Minibinder design against a Singulisphaera PH domain-containing protein

The starting design is a 64-residue minibinder with two helices, set against a PH domain-containing protein from Singulisphaera sp. GP187. All structures here are computed, and every verdict on binding is a prediction drawn from a modeled interface, not a measurement.

Target sequence, possibly one domain of the protein: MAGVDPSGSFPQGGRPLSSLKEFLKKQAQEQSASADEREAARDEWVEAVDRLVTRLTDWLREADSDTVLKIEPTVHRIREPRLGSYEAKGLLITLGAREIGLVPVARYSIGSIVGDAHGETIRHGRLDLTNIEKKYMLYRGKREQEDFWVIVDDRDYAAKPLDQTSFEAAIQSMLE

Starting binder: NDEELEELLDELRRLIIKLATKLDDRQAAENRGDDDKVEKLSEEIREVMAEIYEIAQRIAEVLQ

Backbone model:
């Protein structure tokens, strides 16, 4: 940084118009790299949601041997400042007149504070499992490049590992 | 004792998750122009912050 030049002339970038050209080129490269990073983060998150939706669907089908649940994939359009607009999967789970929605919410949260009992973050994405009466938040954590999920009851914010047992308990609670 | 401290830390963790969730929900309501929901969530956020303050004071007392 040449800072303030006492003569008031050009900064030592008194080079030809190529100085602006070089600046604009670097800005364009930074914008392109940032866009690539956003696309990669978006794809990584959408794939994580796809994996979760598949796993939850499998757990439901294992529990529903009599096939009384209707399980339909859903598509949700999400807009977040850091990722822009994108689509991610969810589920609509129906038993008679009762419905439960699995709805992707966001990869990143504003104002969120992340922590778990082991010092690992659980703020790598959120879906909601919800109906008219009850809501559970599914928070994503990452451990050594693998996803783990936590299910949180909106009534007391108690966090449990998301596994087949805790998921089935939530589904049962929502259908009672 | 250690059991009391663990219970307080667990409650604090739950309150921090609750605060983060309500902050996110308020931002979403704000983005869609749902002023009534924003007002309701703002009051809930204030209440959660008061609970966090109280838990922090109790933790400090246990550590003395």
């Amino acid at each position: 940084m040449a800072g303030v030049d006492p003569s008031g002339s050009f900064p030592q970038g008194g080079r030809p118009l190529s100085s602006l050209k070089e600046f604009l080129k670097k800005q364009a490269q930074e914008q392109s790299a940032s866009a690539d990073e956003r696309e990669a983060a978006r794809d990584e998150w959408v794939e994580a949601v796809d994996r979760l939706v598949t796993r939850l669907t499998d757990w439901l089908r294992e529990a529903d041997s009599d096939t009384v649940l209707k399980i339909e994939p859903t598509v949700h359009r999400i807009r977040e400042p850091r990722l822009g607009s994108y689509e991610a999967k969810g589920l609509l789970i129906t038993l008679g007149a009762r419905e439960i929605g699995l709805v992707p919410v966001a990869r990143y949260s504003i104002g969120s504070i992340v922590g778990d009992a082991h010092g690992e973050t659980i703020r790598h994405g959120r879906l909601d499992l919800t109906n008219i009466e009850k809501k559970y938040m599914l928070y994503r954590g990452k451990r050594e490049q693998e996803d783990f999920w936590v299910i949180v009851d909106d009534r007391d914010y108690a966090a449990k590992p998301l596994d087949q047992t805790s998921f089935e308990a939530a589904i049962q609670s929502m259908l009672e | 004792n250690d059991e009391e401290l663990e219970e307080l830390l667990d409650e604090l963790r739950r309150l921090i998750i609750k605060l983060a969730t309500k902050l996110d929900d308020r931002q979403a309501a704000e983005n869609r122009g749902d002023d009534d929901k924003v007002e309701k969530l703002s009051e809930e956020i204030r209440e959660v912050m008061a609970e966090i303050y109280e838990i922090a004071q109790r933790i400090a007392e246990v550590l003395q």

The binder meets the target through its first helix. Binder Arg14, Ile17 and Lys18 gather around target Tyr157, and Arg14 also touches Ala158 and hydrogen-bonds to the Asp156 backbone. Binder Ala20 rests on target Ser112, while Thr21 lies against Met137 and Tyr157 and hydrogen-bonds to Tyr139. Binder Asp24 meets the target loop at Ser109 and hydrogen-bonds to the Ile110 backbone. Binder Asp25 forms salt bridges with target Arg126 and Lys135.

Each mutant is built on and compared with the baseline, the best design up to that point. All changes are in the binder.

1. K18F with D25N is predicted to be very damaging. No reliable bound model emerges. The mutant replaces the lysine lying on target Tyr157 and removes the charge that pairs with target Arg126 and Lys135. Either change could be responsible.

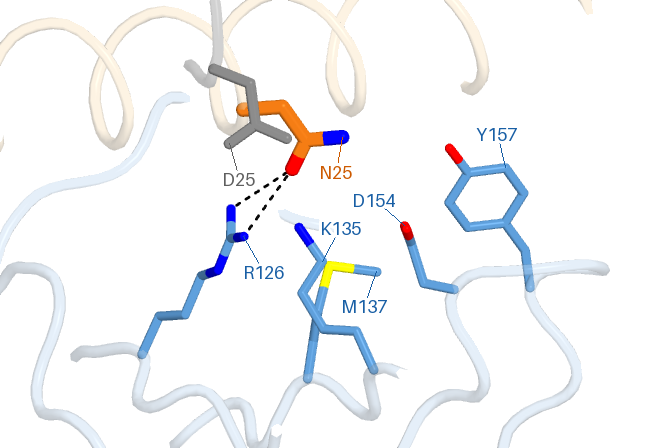
D25N near target Arg126 and Lys135, with the old side chain gray, the new one orange and target residues blue. Throughout, dashed lines are the polar contacts of just the one model drawn; the discussion ignores those that don't recur across predictions.

2. With R13P and R14A, predicted affinity falls. The binder's placement becomes uncertain. Its Arg13 has no lasting target contact, but proline tends to disrupt a helix, and alanine cannot match Arg14's reach to target Asp156, Tyr157 and Ala158. The two effects cannot be separated.

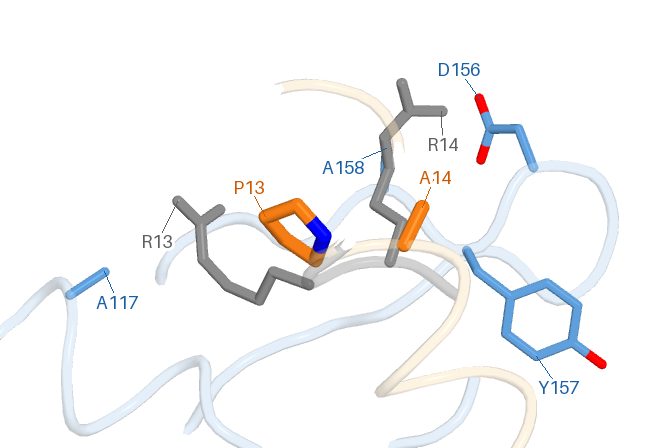
R13P and R14A near target Asp156, Tyr157 and Ala158.

3. T21E plus L23H is predicted to be severely harmful. The complex cannot be modeled with confidence. Glutamate may be too long and charged for Thr21's place against target Met137 and Tyr157, though histidine also replaces a leucine that grazes target Ile110.

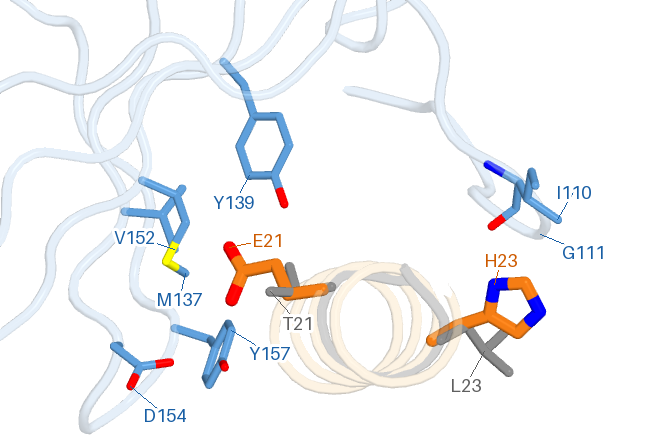
T21E and L23H, overlaid on the earlier design's pose, with target Ile110, Met137, Tyr139 and Tyr157.

4. R13K is predicted to be tolerated, with no real gain. Lysine keeps the positive charge and only brushes target Val114, where arginine has no lasting contact. The starting design remains the baseline.

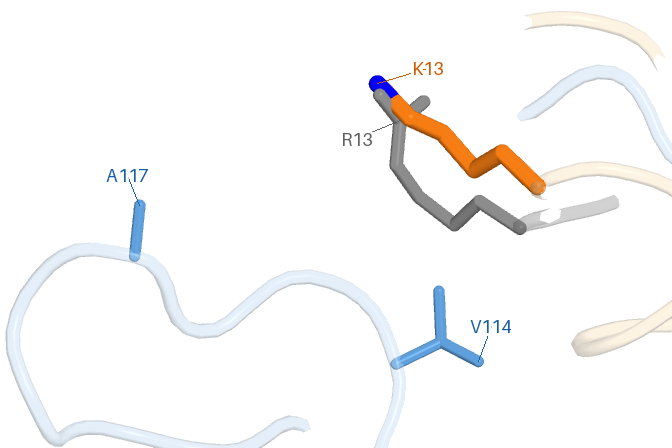
R13K with target Val114 and Ala117.

5. Predicted affinity rises with T21A. Alanine gives up threonine's hydrogen bond to target Tyr139, but stays against Met137 and gains a backbone hydrogen bond to Arg126. Binder Asp24 now hydrogen-bonds to Tyr139 and the Gly111 backbone. The smaller side chain probably lets the helix settle more snugly. This mutant becomes the baseline.

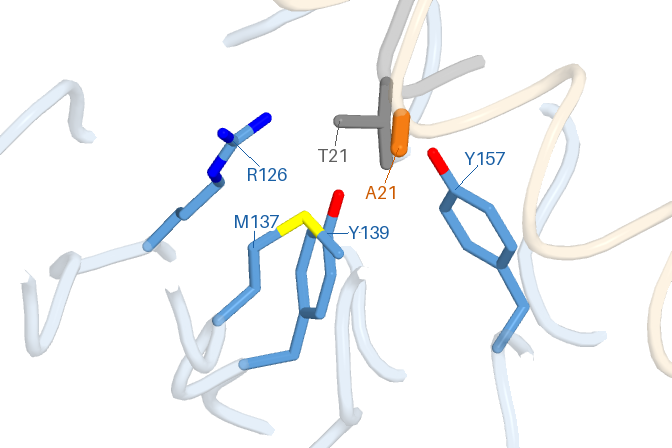
T21A among target Arg126, Met137, Tyr139 and Tyr157.

6. K18E together with K22L is predicted to be highly damaging. The model finds no dependable binding position. Binder Lys18 lies along target Tyr157, and Lys22 just reaches it. Losing both positive charges and adding a negative one may suit this patch poorly, with target Asp156 next door.

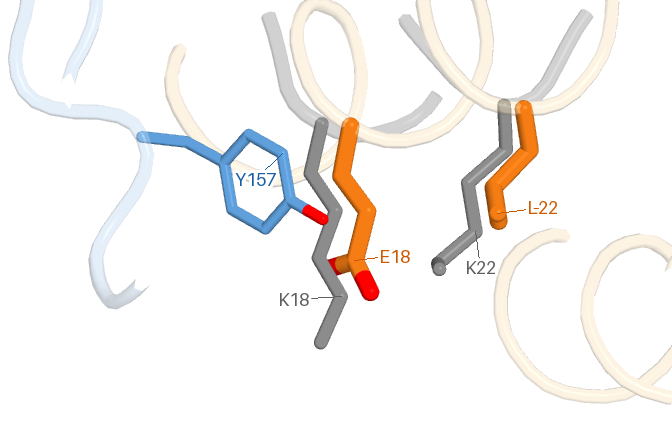
K18E and K22L beside target Tyr157.

7. I16K with I45V is predicted to be advantageous. Neither position, one on each helix, holds a lasting target contact before or after, so the interface does not explain the gain. Both changes enter the baseline.

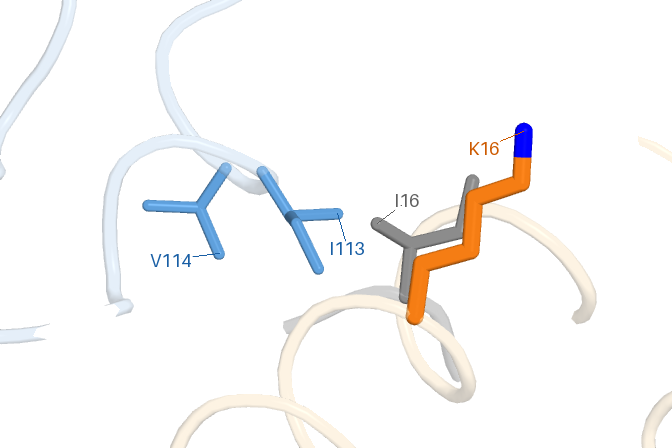
I16K near target Ile113 and Val114.

8. For R14Y and K22H, the predicted effect is harmful. The new tyrosine lies against target Asp156 and Tyr157, and histidine skims Tyr157 as lysine does. Binder Asp24 gains contact with target Tyr139, but Ile17 loses Val152. That loss or the removal of positive charge may outweigh the added contacts.

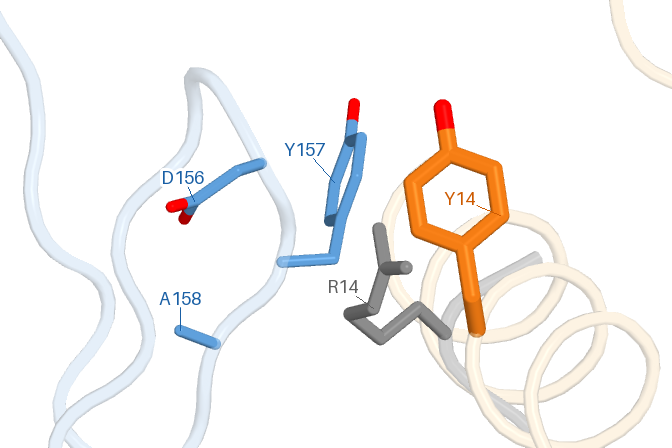
R14Y with target Asp156, Tyr157 and Ala158.

9. K18P makes predicted affinity fall steeply. Proline still touches target Tyr157, and binder Asn31 gains contact with Arg79. However, binder Arg14 leaves Tyr157, Ile17 leaves Val152, and Asp24 loses its hydrogen bond to Tyr139. A mid-helix proline plausibly distorts the whole binding face.

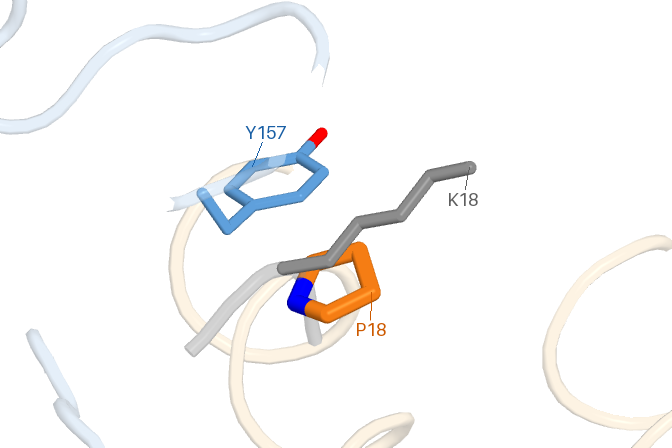
K18P against target Tyr157.

10. D25N paired with N31S is predicted to be damaging. Asparagine trades the salt bridges to target Arg126 and Lys135 for a hydrogen bond to Arg126. Serine, like the Asn31 it replaces, only grazes target Arg79, Glu80 and Pro81. The lost charge is the likelier cause, even though neutralizing it also ends a close like-charge approach to target Asp128.

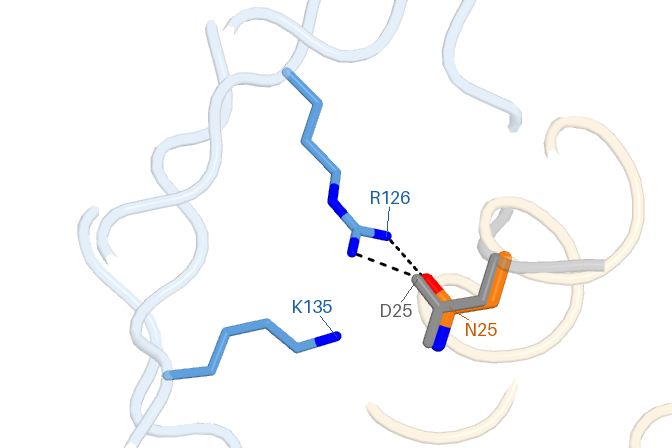
D25N facing target Arg126 and Lys135.

11. Predicted affinity falls sharply with I17Y and D25A. The binder shifts position. Isoleucine's contacts with target Val114, Val152 and Tyr157 give way to tyrosine's with Ile122, Tyr139, Val152 and Ala159, and alanine drops the salt bridges. Binder Asp24 pairs with Arg126 and hydrogen-bonds to Ser109, but no longer nestles against the loop, and Ala21 loses its bond to Arg126. Extra bulk and lost charge may both contribute.

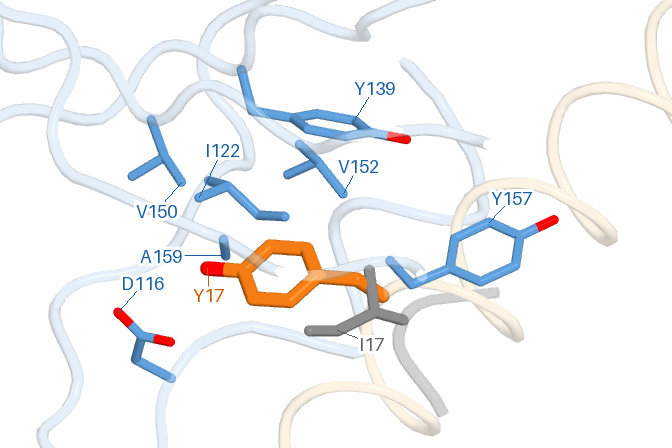
I17Y among target Ile122, Tyr139, Val152, Tyr157 and Ala159.

12. K18V with D24Q is predicted to be very harmful. No trustworthy complex results. Valine shortens the side chain on target Tyr157. Glutamine, longer and neutral, may be unable to reproduce Asp24's hydrogen bonds to target Tyr139 and the backbone of Ile110 and Gly111. Neither change can be singled out.

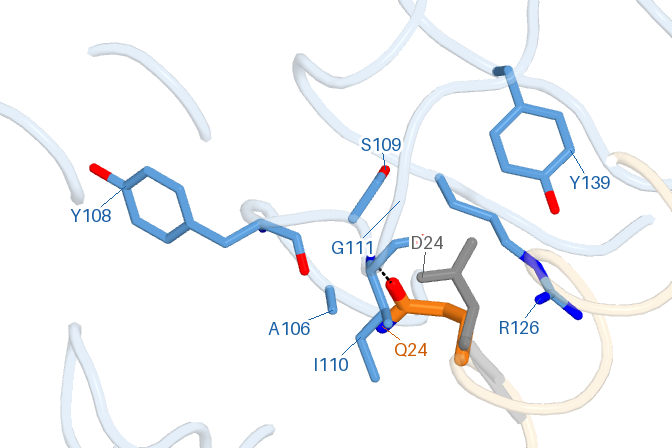
D24Q near target Ser109, Ile110, Gly111 and Tyr139.

13. The pair R26Q and K37A is predicted to be helpful. Neither position engages the target in either design, although binder Asp24 gains close contact with target Tyr139. Any effect of removing these positive charges is presumably indirect. Both changes are carried into the baseline.

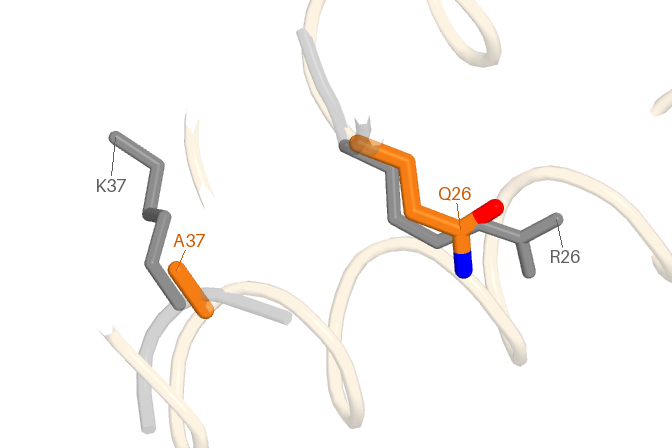
R26Q and K37A, with no target residue near enough to draw.

14. V38A and M49Q are predicted to be harmless, though no improvement. Both sit on the second helix, clear of the target. Binder Asn31 loses a hydrogen bond to the target Arg79 backbone, which suggests that bond is dispensable. The baseline stands.

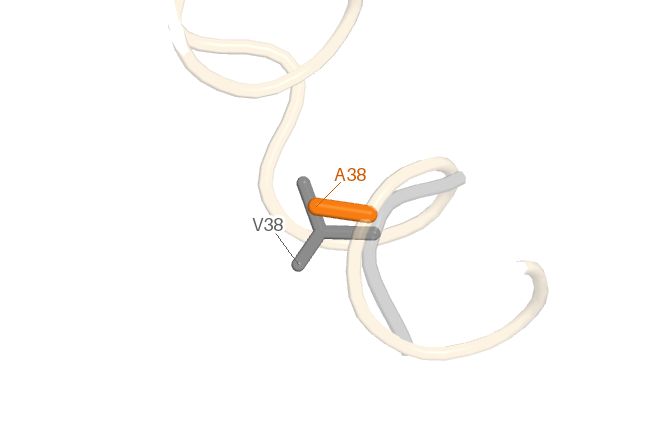
V38A, with no target residue near enough to draw.

15. With D24F, predicted affinity falls a long way. The ring touches target Ala106, Tyr108, Ser109, Gly125, Arg126 and Tyr139, but cannot make aspartate's hydrogen bonds. The binder moves, bringing its Gln26 and Gln27 onto the target loop around Ile110 and breaking Asp25's salt bridge to Lys135. Broader contact apparently cannot replace a precise polar fit.

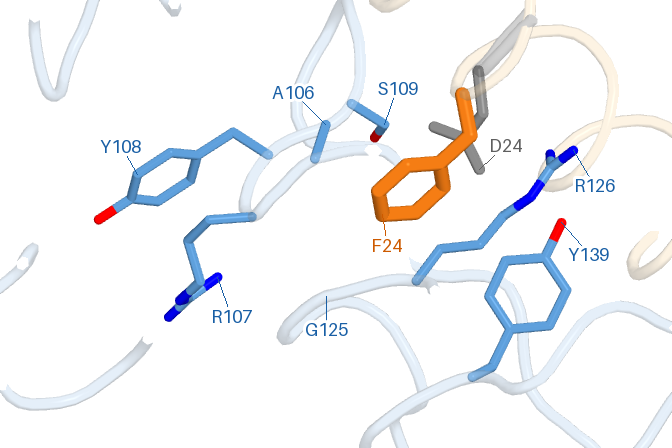
D24F among target Ala106, Tyr108, Ser109, Arg126 and Tyr139.

16. K18I is predicted to be severely damaging. Isoleucine still meets target Tyr157, and binder Ile17 gains Val114, but Ile17 loses Val152, Arg14 loses Tyr157 and Asp24 sits less closely on Tyr139. Touching the tyrosine is evidently not enough. Lysine's charge, flexibility and ease in a helix may all matter, which would fit the other mutants at this position.

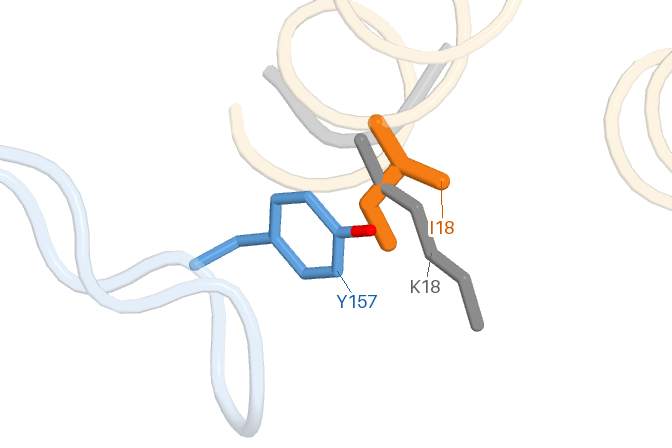
K18I against target Tyr157.

17. L23K with R58K is predicted to be tolerated, leaving the baseline as it is. Lysine lies against target Ile110 as leucine does, probably through its hydrocarbon stem. Binder position 58, on the second helix, stays out of contact.

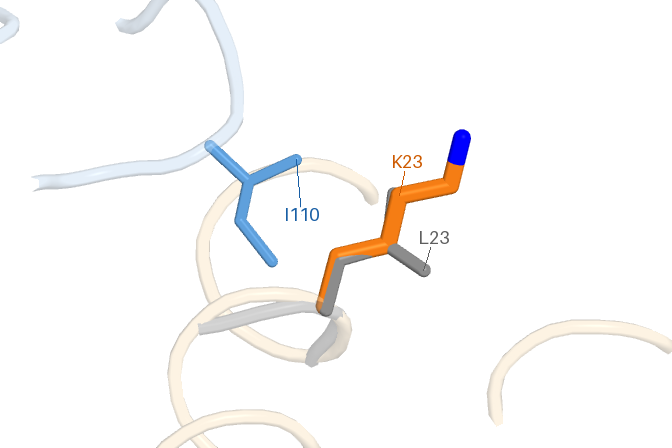
L23K beside target Ile110.

The best design is mutant 13, which carries I16K, T21A, R26Q, K37A and I45V. Its interface is modeled with confidence, and its predicted binding is far better than the starting design's.

Final binder: NDEELEELLDELRRLKIKLAAKLDDQQAAENRGDDDAVEKLSEEVREVMAEIYEIAQRIAEVLQ

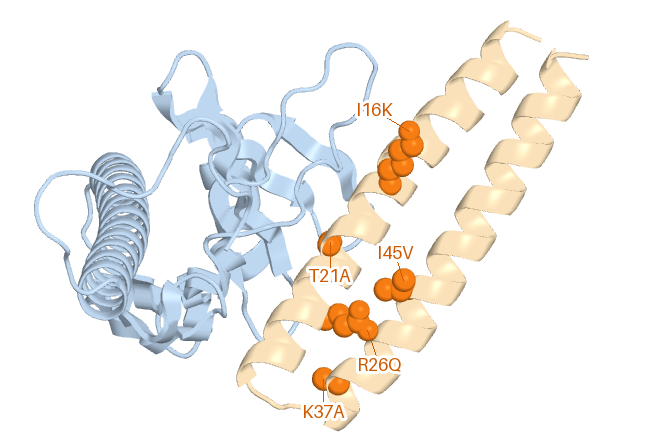
The final complex, with the target pale blue, the binder pale orange and side chains that differ from the start as orange spheres.

For this target, the predictions favor an unbroken helix with a small residue at binder position 21, where alanine fits against target Met137 and Tyr157. They favor Lys18 on Tyr157 and the short, acidic Asp24, which hydrogen-bonds to Tyr139 and the Ile110 backbone. On evidence from paired changes only, they also favor Asp25 facing target Arg126 and Lys135, Arg14 on Tyr157, and an aliphatic Ile17 against Ile113, Val152 and Tyr157. Position 23 accepts leucine or lysine against target Ile110, and the positions tried on the second helix leave room for variation. The predictions weigh against proline in the binding helix, replacing Lys18, neutralizing either aspartate, and placing aromatic bulk at position 24 or, less certainly, at 14 and 17.